# Editing a helical minibinder against a Bacteroidales outer membrane protein

A tyrosine near the target's N-terminus stood out in the binding site, its ring lying between two helices of the starting minibinder. The target was an outer membrane protein beta-barrel domain-containing protein from Bacteroidales.

Target sequence: MKKFIYAAALLLMLATVKTHAQTFMDRVHFEFSAGTGMENKGITPVDFSFKSQVEFVSIAYLFVTVEDNISLYKNKEVKTYYNGVSLGGGLGVKLLDGVKSIHALDVRAKALSSVGCPSWNRSSYDISLAWYLRSYRFSPVVELGYRFIDSHTSGLSNCGNAFLSIGFRY

Starting design, 86 residues: SSKKEHHQMALFGNLMFQYSILIQAKQDAEEKGDEKLKQEIEDHMDELKEQMANIPKMSDKELAKTMTEMAKKFIPIIEKVMALND

Backbone model:
Amino acid sequence: MKKFIYAAALLLMLATVKTHAQTFMDRVHFEFSAGTGMENKGITPVDFSFKSQVEFVSIAYLFVTVEDNISLYKNKEVKTYYNGVSLGGGLGVKLLDGVKSIHALDVRAKALSSVGCPSWNRSSYDISLAWYLRSYRFSPVVELGYRFIDSHTSGLSNCGNAFLSIGFRY
Amino acid sequence: SSKKEHHQMALFGNLMFQYSILIQAKQDAEEKGDEKLKQEIEDHMDELKEQMANIPKMSDKELAKTMTEMAKKFIPIIEKVMALND
Repeated sequence: MKKFIYAAALLLMLATVKTHAQTFMDRVHFEFSAGTGMENKGITPVDFSFKSQVEFVSIAYLFVTVEDNISLYKNKEVKTYYNGVSLGGGLGVKLLDGVKSIHALDVRAKALSSVGCPSWNRSSYDISLAWYLRSYRFSPVVELGYRFIDSHTSGLSNCGNAFLSIGFRY
Repeated sequence: SSKKEHHQMALFGNLMFQYSILIQAKQDAEEKGDEKLKQEIEDHMDELKEQMANIPKMSDKELAKTMTEMAKKFIPIIEKVMALND
């Protein structure tokens, strides 16, 4: 996972250097969002996400993301939480490209991995749908999907959550 | 104009991404005991913070120049970090 993240970062910066920076900046979009998911195994996720997106063809973009992952644990006697920061990236495909509409509907797939010293060390893999208003400089975005979590922390199981996030795209 | 504001956010996002990658890269250099690489990473992280703070004052040409320059400095650092396990 770390080698993939470093290689992706290297490729992105090489692309930055090799293209005209003003053209590259015109194809970049940003997204900040907060989301939650369905409880599973006593754990409710609360995630804050920042994405940087680069449109490389008309129908598709690559993105990198950083997430603050907060996992709220509750059973009858104990309330606690686990937290961490994740880095990752993914691909978005615009389903409504070429359709005359203010709406955009994109399929996204992403992979993330914990960085630093998290209390829950994990990898995650998402598939989702994102809706936003493509004709606007600032647009609300709503994302609905499913996250598979591959846990690397003893005592915390692999799991998955349906999730919903709401944010803004620029 | 709104185009310049978009370019400001593009630069900010690029620099923040570099910074986030370097958080992990610093830990990797520290784990391997490579103090020279750790210091190089910390120096670039400091420069990224300085440039991010200066974004509101940059012209559109300065935004593009800064993006290219910071990316050029990032590349050899990450190449060294990837080589730590060779």

Every structure and outcome here reflects a computed view of the interface rather than a laboratory measurement.

That tyrosine, target Y6, was surrounded by binder I21, Q24, A25 and D28 from helix 1 and by I78, V81 and M82 from helix 3. Helix 1 also reached the target's strands, while helix 3 followed its helical N-terminal region. Each trial edited the best design so far, called the parent sequence, and was compared with it.

## Trial 1: E5L and I75W

With E5L and I75W, the complex was predicted to be less stable. In helix 3, binder I75 had rested against target L10, M13 and L14, whereas E5 in helix 1 only grazed target Y170. The variant could not be placed reliably. Tryptophan may have been too bulky for that aliphatic patch, although the two edits were not separated.

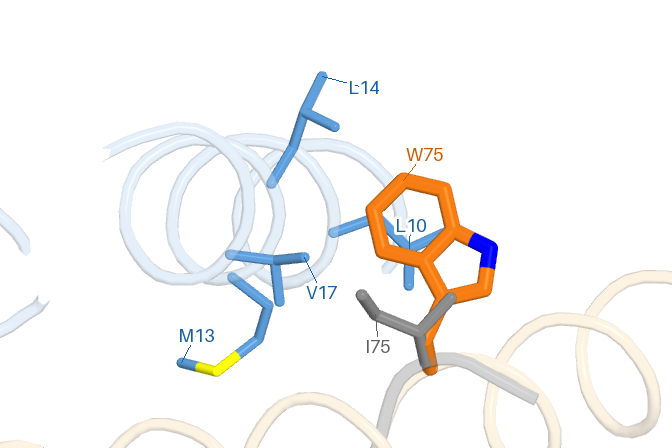
I75W beside target L10, M13, L14 and V17, with the old side chain in gray, the new one in orange and target residues in blue. Throughout, dashed lines are the polar contacts of just the one model drawn; the text follows the consensus of the predictions, so the two can differ.

## Trial 2: H7A, I21T and K72E

After H7A, I21T and K72E, the binder was expected to bind more loosely. Binder H7 had touched target M25 and hydrogen-bonded to D26, I21 had met target Y6 and A9, and K72 had leaned on target V17. Alanine cannot supply a side-chain hydrogen bond, but without a dependable model of the complex, no single edit could be blamed.

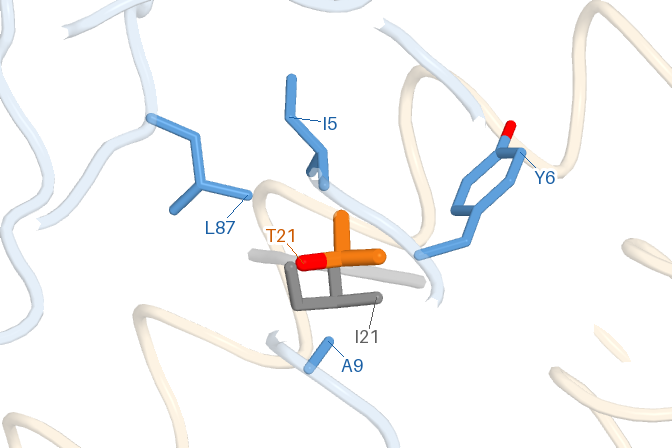
I21T with target I5, Y6, A9 and L87.

## Trial 3: F17L, L63H and I75V

The variant carrying F17L, L63H and I75V was judged far worse than the parent sequence in predicted binding. Binder F17 had sat among target A9, L12, M13 and V64, and I75 against target L10, M13 and L14, while L63 scarcely reached target M25. No trustworthy arrangement emerged. Shrinking two hydrophobic side chains around target M13 plausibly left the interface underfilled.

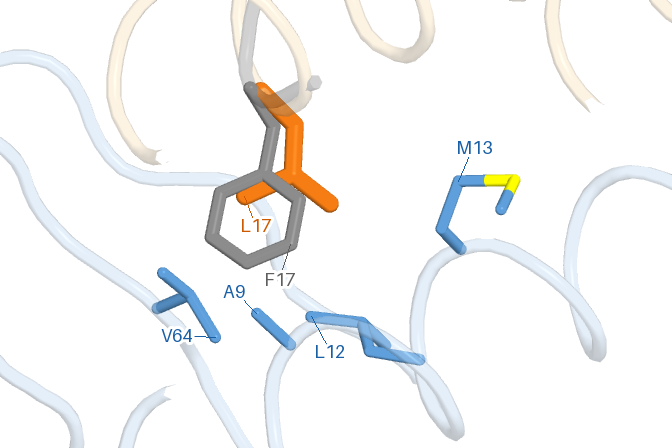
F17L among target A9, L12, M13 and V64.

## Trial 4: H6R and H7K

Once the binder acquired H6R and H7K, the modelled complex was less stable. Early in helix 1, binder H6 had contacted target Y170 and hydrogen-bonded to the backbone of M25 and V28, while H7 bonded to target D26. Two longer, positively charged side chains may have disturbed this network, but their contacts remained uncertain.

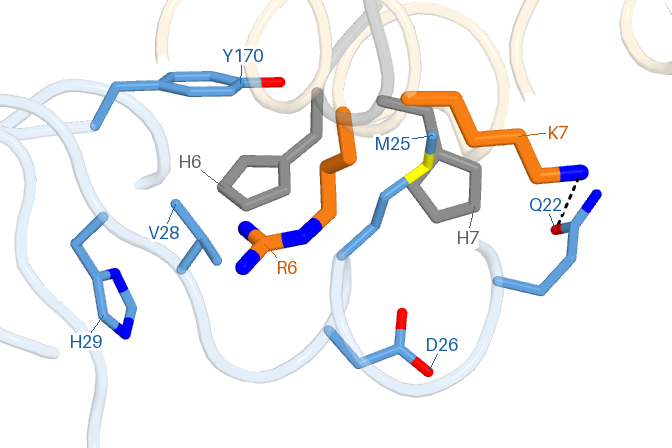
H6R and H7K near target M25, D26, V28 and Y170.

## Trial 5: I21T

After I21T alone, the binder was predicted to bind about as before, and the edit was not kept. The smaller threonine held on to target Y6 but lost A9, while binder Q24 gained packing against that tyrosine. This tolerance suggested that the loss in trial 2 involved H7A or K72E.

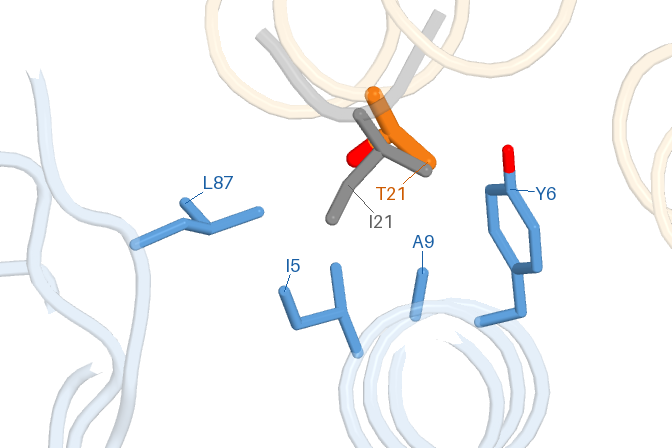
I21T beside target I5, Y6, A9 and L87.

## Trial 6: H6F, A10L and Q24V

The H6F, A10L and Q24V variant had worse computed binding than the parent sequence, with no well-defined placement. Binder H6 and Q24 had both hydrogen-bonded to the target backbone, the latter at G116, which phenylalanine and valine side chains cannot do. Leucine may also have crowded the space where binder A10 met target M25, V28 and F30.

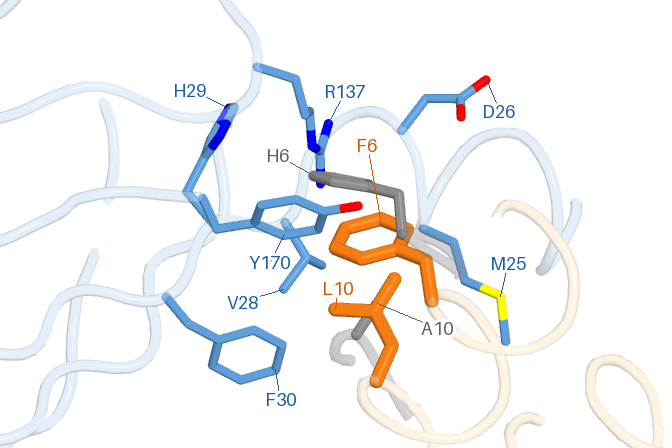
H6F and A10L near target M25, V28, F30 and Y170.

## Trial 7: H6R, S20I and Q24M

With H6R, S20I and Q24M, the complex was predicted to be more stable, and all three edits entered the parent sequence. Binder S20 had touched target L87, whereas I20 reached F50 and V64 on the strands. Binder M24 gave up the glutamine's hydrogen bond to target G116 and lay against K2, I5 and Y6. Binder R6 left the histidine's backbone partners for target R137, a like charge.

Elsewhere, binder F12, G13 and M16 engaged target F30, S52 and F50, respectively, although H7 and A10 lost contacts. Better hydrophobic coverage of the strands was a plausible explanation, but the gain belonged to the edits jointly.

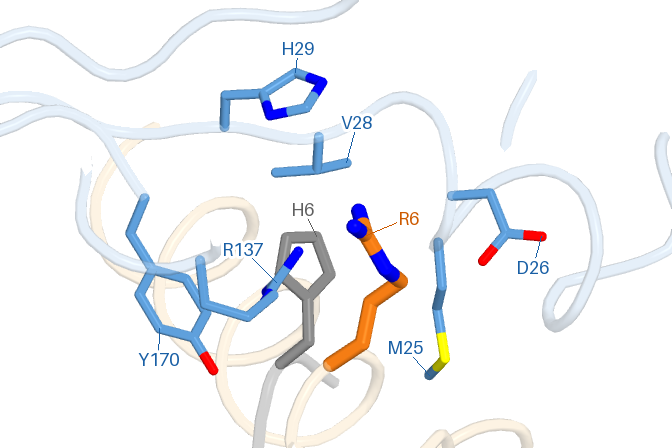
H6R with target M25, V28, R137 and Y170.

## Trial 8: I21T

After I21T was made in this new background, the binder was expected to bind more tightly, and the edit was carried forward. Binder I21 had touched target Y6, A9 and V64. Threonine retained only Y6, while binder M24 gained target L87. Because the same edit was neutral in trial 5, its value apparently depended on context, perhaps by making room for the new I20 and M24.

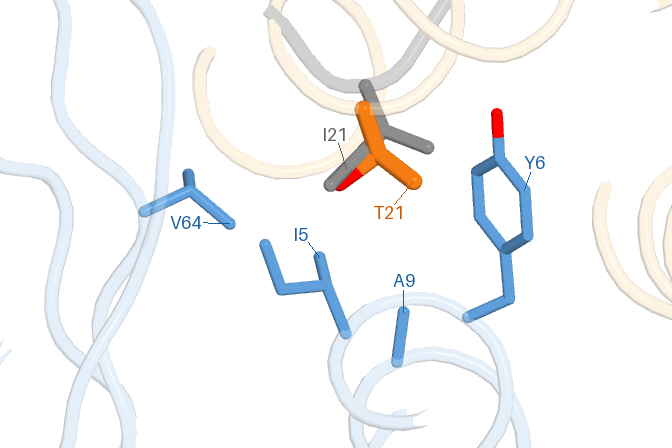
I21T with target I5, Y6, A9 and V64.

## Trial 9: S2K and E79K

The S2K and E79K variant was judged far better in predicted binding and became the parent sequence. Binder S2 had only brushed target R137, whereas the lysine lay against loop residue Y136. In helix 3, K79 touched target L10, as the glutamate had. Binder Q27 also gained target V115, and I78 gained target L10. Lysine's long aliphatic stem may have suited both surfaces, but these modest changes did not fully explain so large a gain, and neither edit was tested alone.

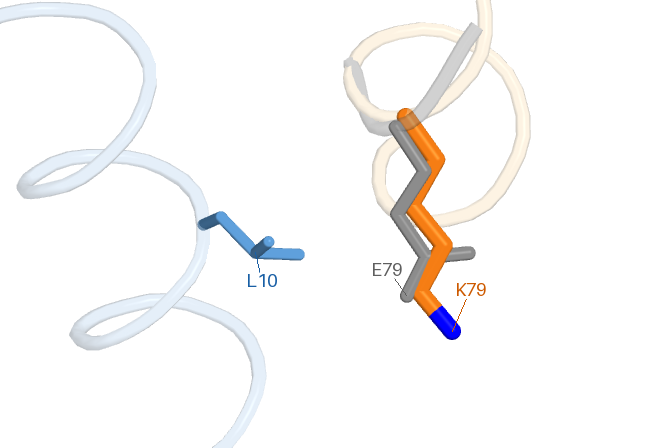
E79K beside target L10.

## Trial 10: Q18Y and A71T

With Q18Y and A71T, the modelled complex was far less stable. Both binder positions still touched target M13, but T71 lacked the alanine's contact with target T16. Binder N14 also lost target M13 and I78 lost target L10, although M67 gained target F24. Larger side chains converging on M13 from both helices may have overfilled that region.

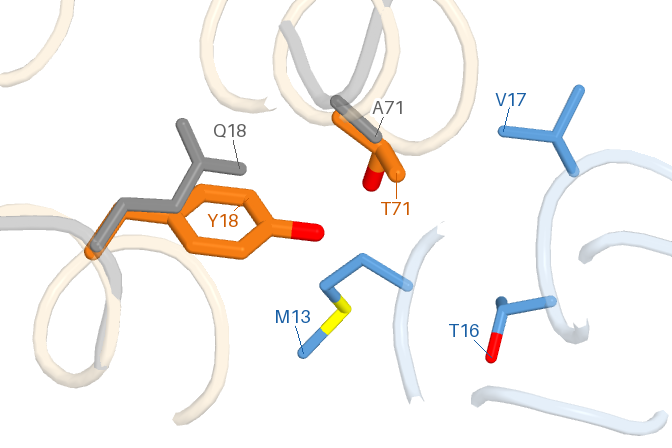
A71T and Q18Y around target M13, T16 and V17.

## Trial 11: R6Y

After R6Y, the binder was predicted to bind far more loosely. By this stage, binder R6 was modelled hydrogen-bonding to the backbone of target M25, D26 and V28. Tyrosine instead rested against target R137 and Y170. A guanidinium group can donate to several carbonyls at once, and aromatic packing was apparently a poor substitute.

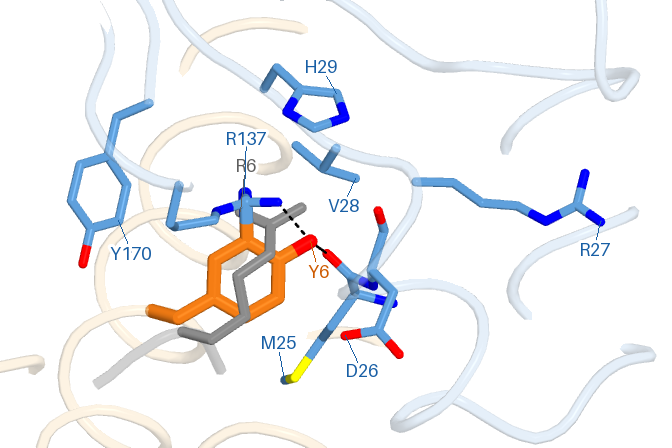
R6Y near target M25, D26, V28, R137 and Y170.

## Trial 12: K2R, A10L and D28S

The K2R, A10L and D28S variant was far worse than the parent sequence in computed binding and could not be positioned with confidence. Binder K2 had touched target Y136, and A10 target M25. Binder D28 had formed a salt bridge with target K2 and a hydrogen bond with target Y6. Serine cannot form that salt bridge, and A10L had appeared in an earlier loss, so both were suspects, though neither was isolated.

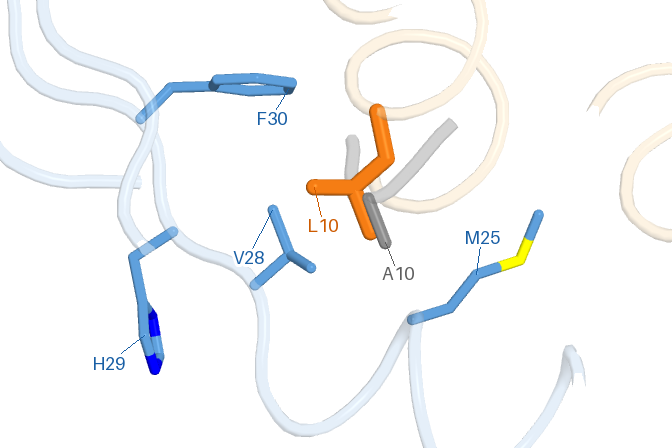
A10L beside target M25, V28, H29 and F30.

## Trial 13: H7K

With H7K, the complex was predicted to be about as stable as before, and the parent sequence stood. Binder H7 had touched target Q22 and M25, and lysine kept only M25. The histidine's original hydrogen bond to target D26 was already absent, which may explain why replacing it cost little.

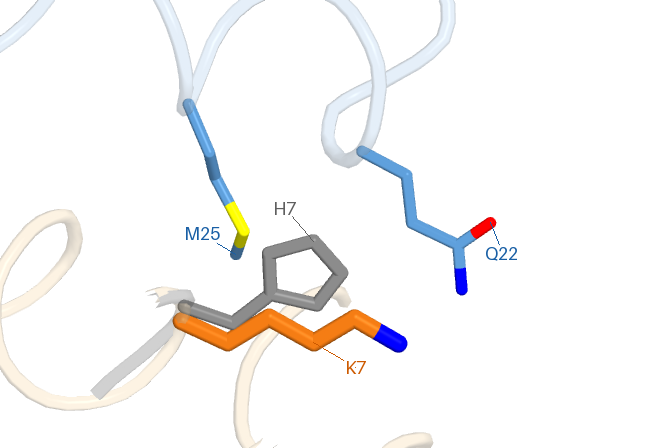
H7K beside target Q22 and M25.

## Trial 14: F17N

After F17N, the binder was expected to bind far more loosely. From the middle of helix 1, F17 had bridged the target's helix, at A9, L12 and M13, and its strands, at S52, V54, F63 and V64. No reliable complex was obtained with asparagine, which was probably too small and polar for this largely hydrophobic pocket. The loss accompanying F17L in trial 3 was consistent with a need for the full ring.

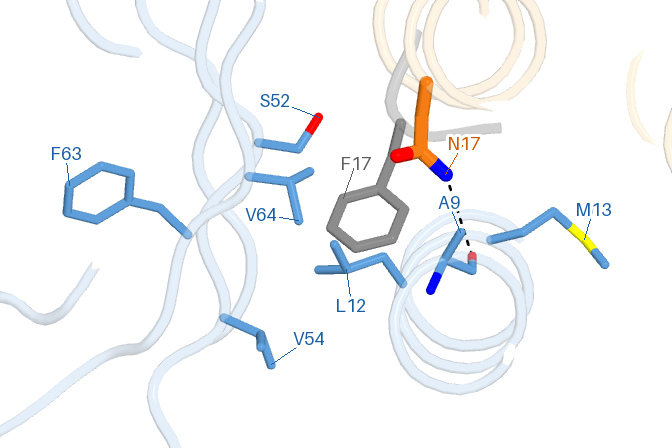
F17N among target A9, L12, M13, S52, V54, F63 and V64.

## Trial 15: R6F and A64M

The R6F and A64M variant was judged far worse than the parent sequence in predicted binding. Phenylalanine exchanged the arginine's hydrogen bonds for packing against target R137 and Y170. In helix 3, M64 settled against target A21, Q22 and M25, which alanine had hardly reached, but binder E5, A10 and F12 lost contacts. The resemblance to R6Y pointed to position 6, leaving the effect of A64M unknown.

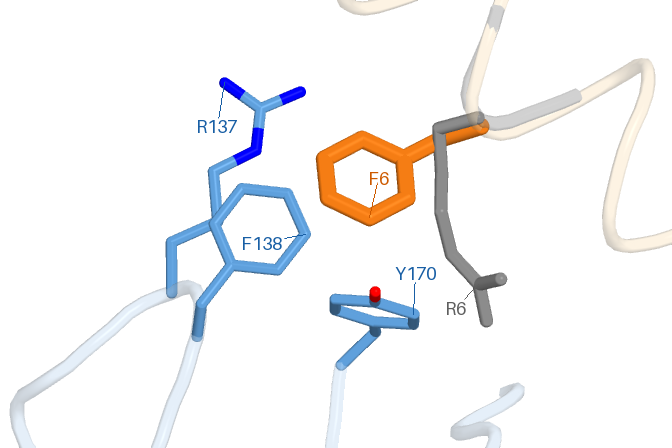
R6F near target R137, F138 and Y170, with the old binder laid onto the new pose.

## Trial 16: A25V

Once the binder acquired A25V, the modelled complex was less stable. Binder A25 had nestled against target Y6 and hydrogen-bonded to it through the backbone, whereas valine merely skimmed target V115. The binder shifted, its K3 and H7 gaining interactions with target D26 while R6, A10 and F12 lost contacts. The branched side chain probably did not fit beside the tyrosine.

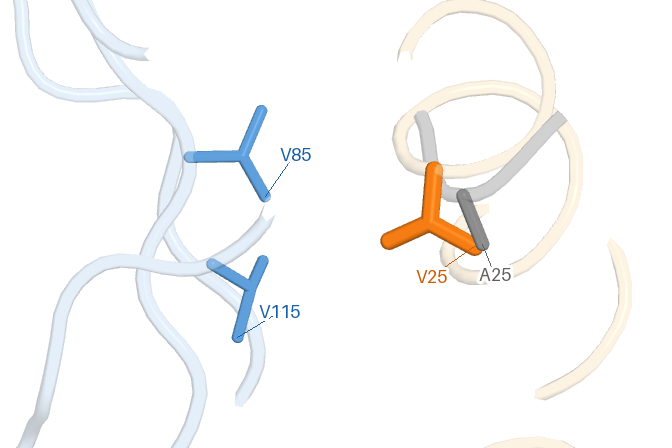
A25V near target V85 and V115, with the old binder superimposed on the new pose.

## Trial 17: F74L and M82V

After F74L and M82V, the binder was predicted to bind more loosely. Both edits shortened side chains in helix 3. Binder L74 kept target M13 but lost A9, and V82 hardly reached target Y6, where methionine had covered Y6 and A7. Thinner packing along the target helix was the likely cost, though each edit's share was unresolved.

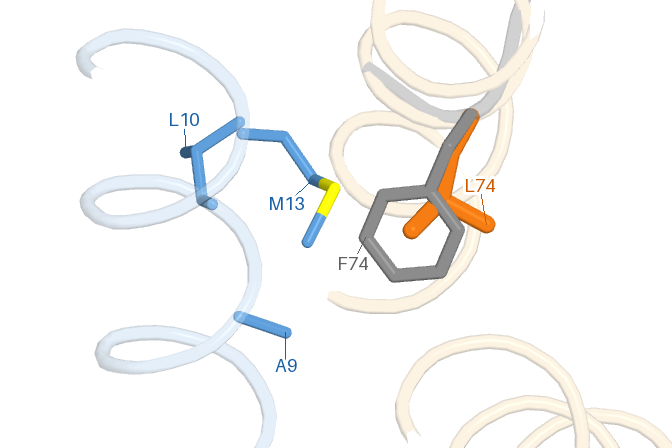
F74L with target A9, L10 and M13.

## Trial 18: K3L

The K3L variant was judged roughly equivalent to the parent sequence in predicted binding and was not adopted. Neither side chain at this position near the binder's N-terminus made lasting contact with the target. The salt bridge between binder E5 and target R137 disappeared, suggesting that it contributed little.

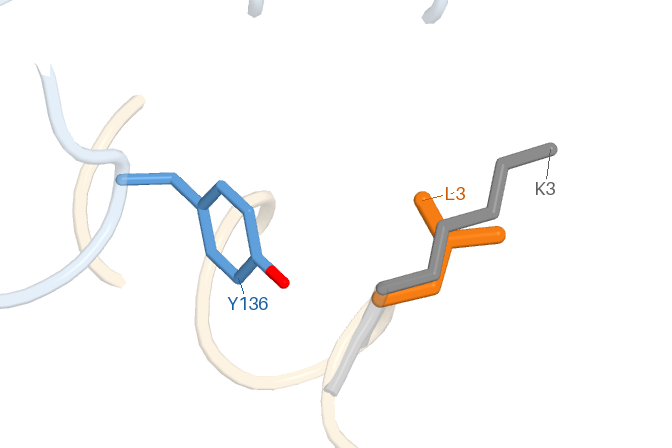
K3L with target Y136.

## The final design and what the target favored

The best design arose in trial 9. It carried S2K, H6R, S20I, I21T, Q24M and E79K, had a confidently modelled interface, and was predicted to bind far better than the starting design.

Final sequence: SKKKERHQMALFGNLMFQYITLIMAKQDAEEKGDEKLKQEIEDHMDELKEQMANIPKMSDKELAKTMTEMAKKFIPIIKKVMALND

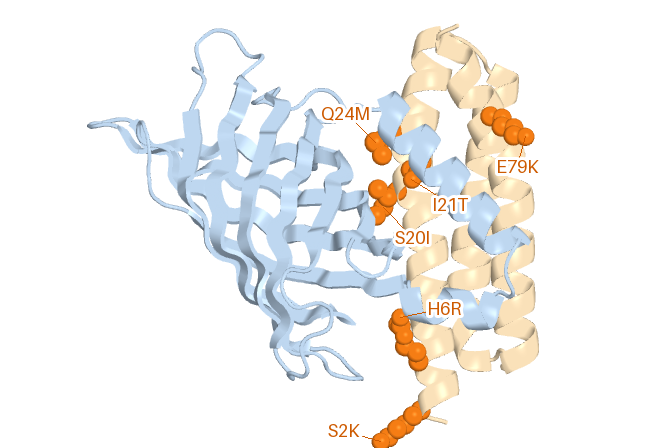
The final complex, with the target in pale blue, the binder in pale orange and the side chains that differ from the start as orange spheres.

The predictions favored a closely fitted hydrophobic core with polar anchors at either end. Single edits gave the firmest guidance: phenylalanine at binder position 17 between the target's helix and strands, arginine at 6 to bond with the target backbone, and a small alanine at 25 beside target Y6. Threonine at 21 helped only after R6, I20 and M24 were in place.

Grouped edits supported, less directly, hydrophobic side chains at binder positions 20 and 24 and lysines at 2 and 79. They also favored keeping binder D28 opposite target K2, and binder F74, I75 and M82 along the target helix. Binder positions 3 and 7 tolerated the single edits tried there.

The predictions disfavored aromatic rings at binder position 6, smaller side chains in place of the large hydrophobic ones at 17, 74, 75 and 82, and added bulk at 25 and possibly at 10, 18 and 71.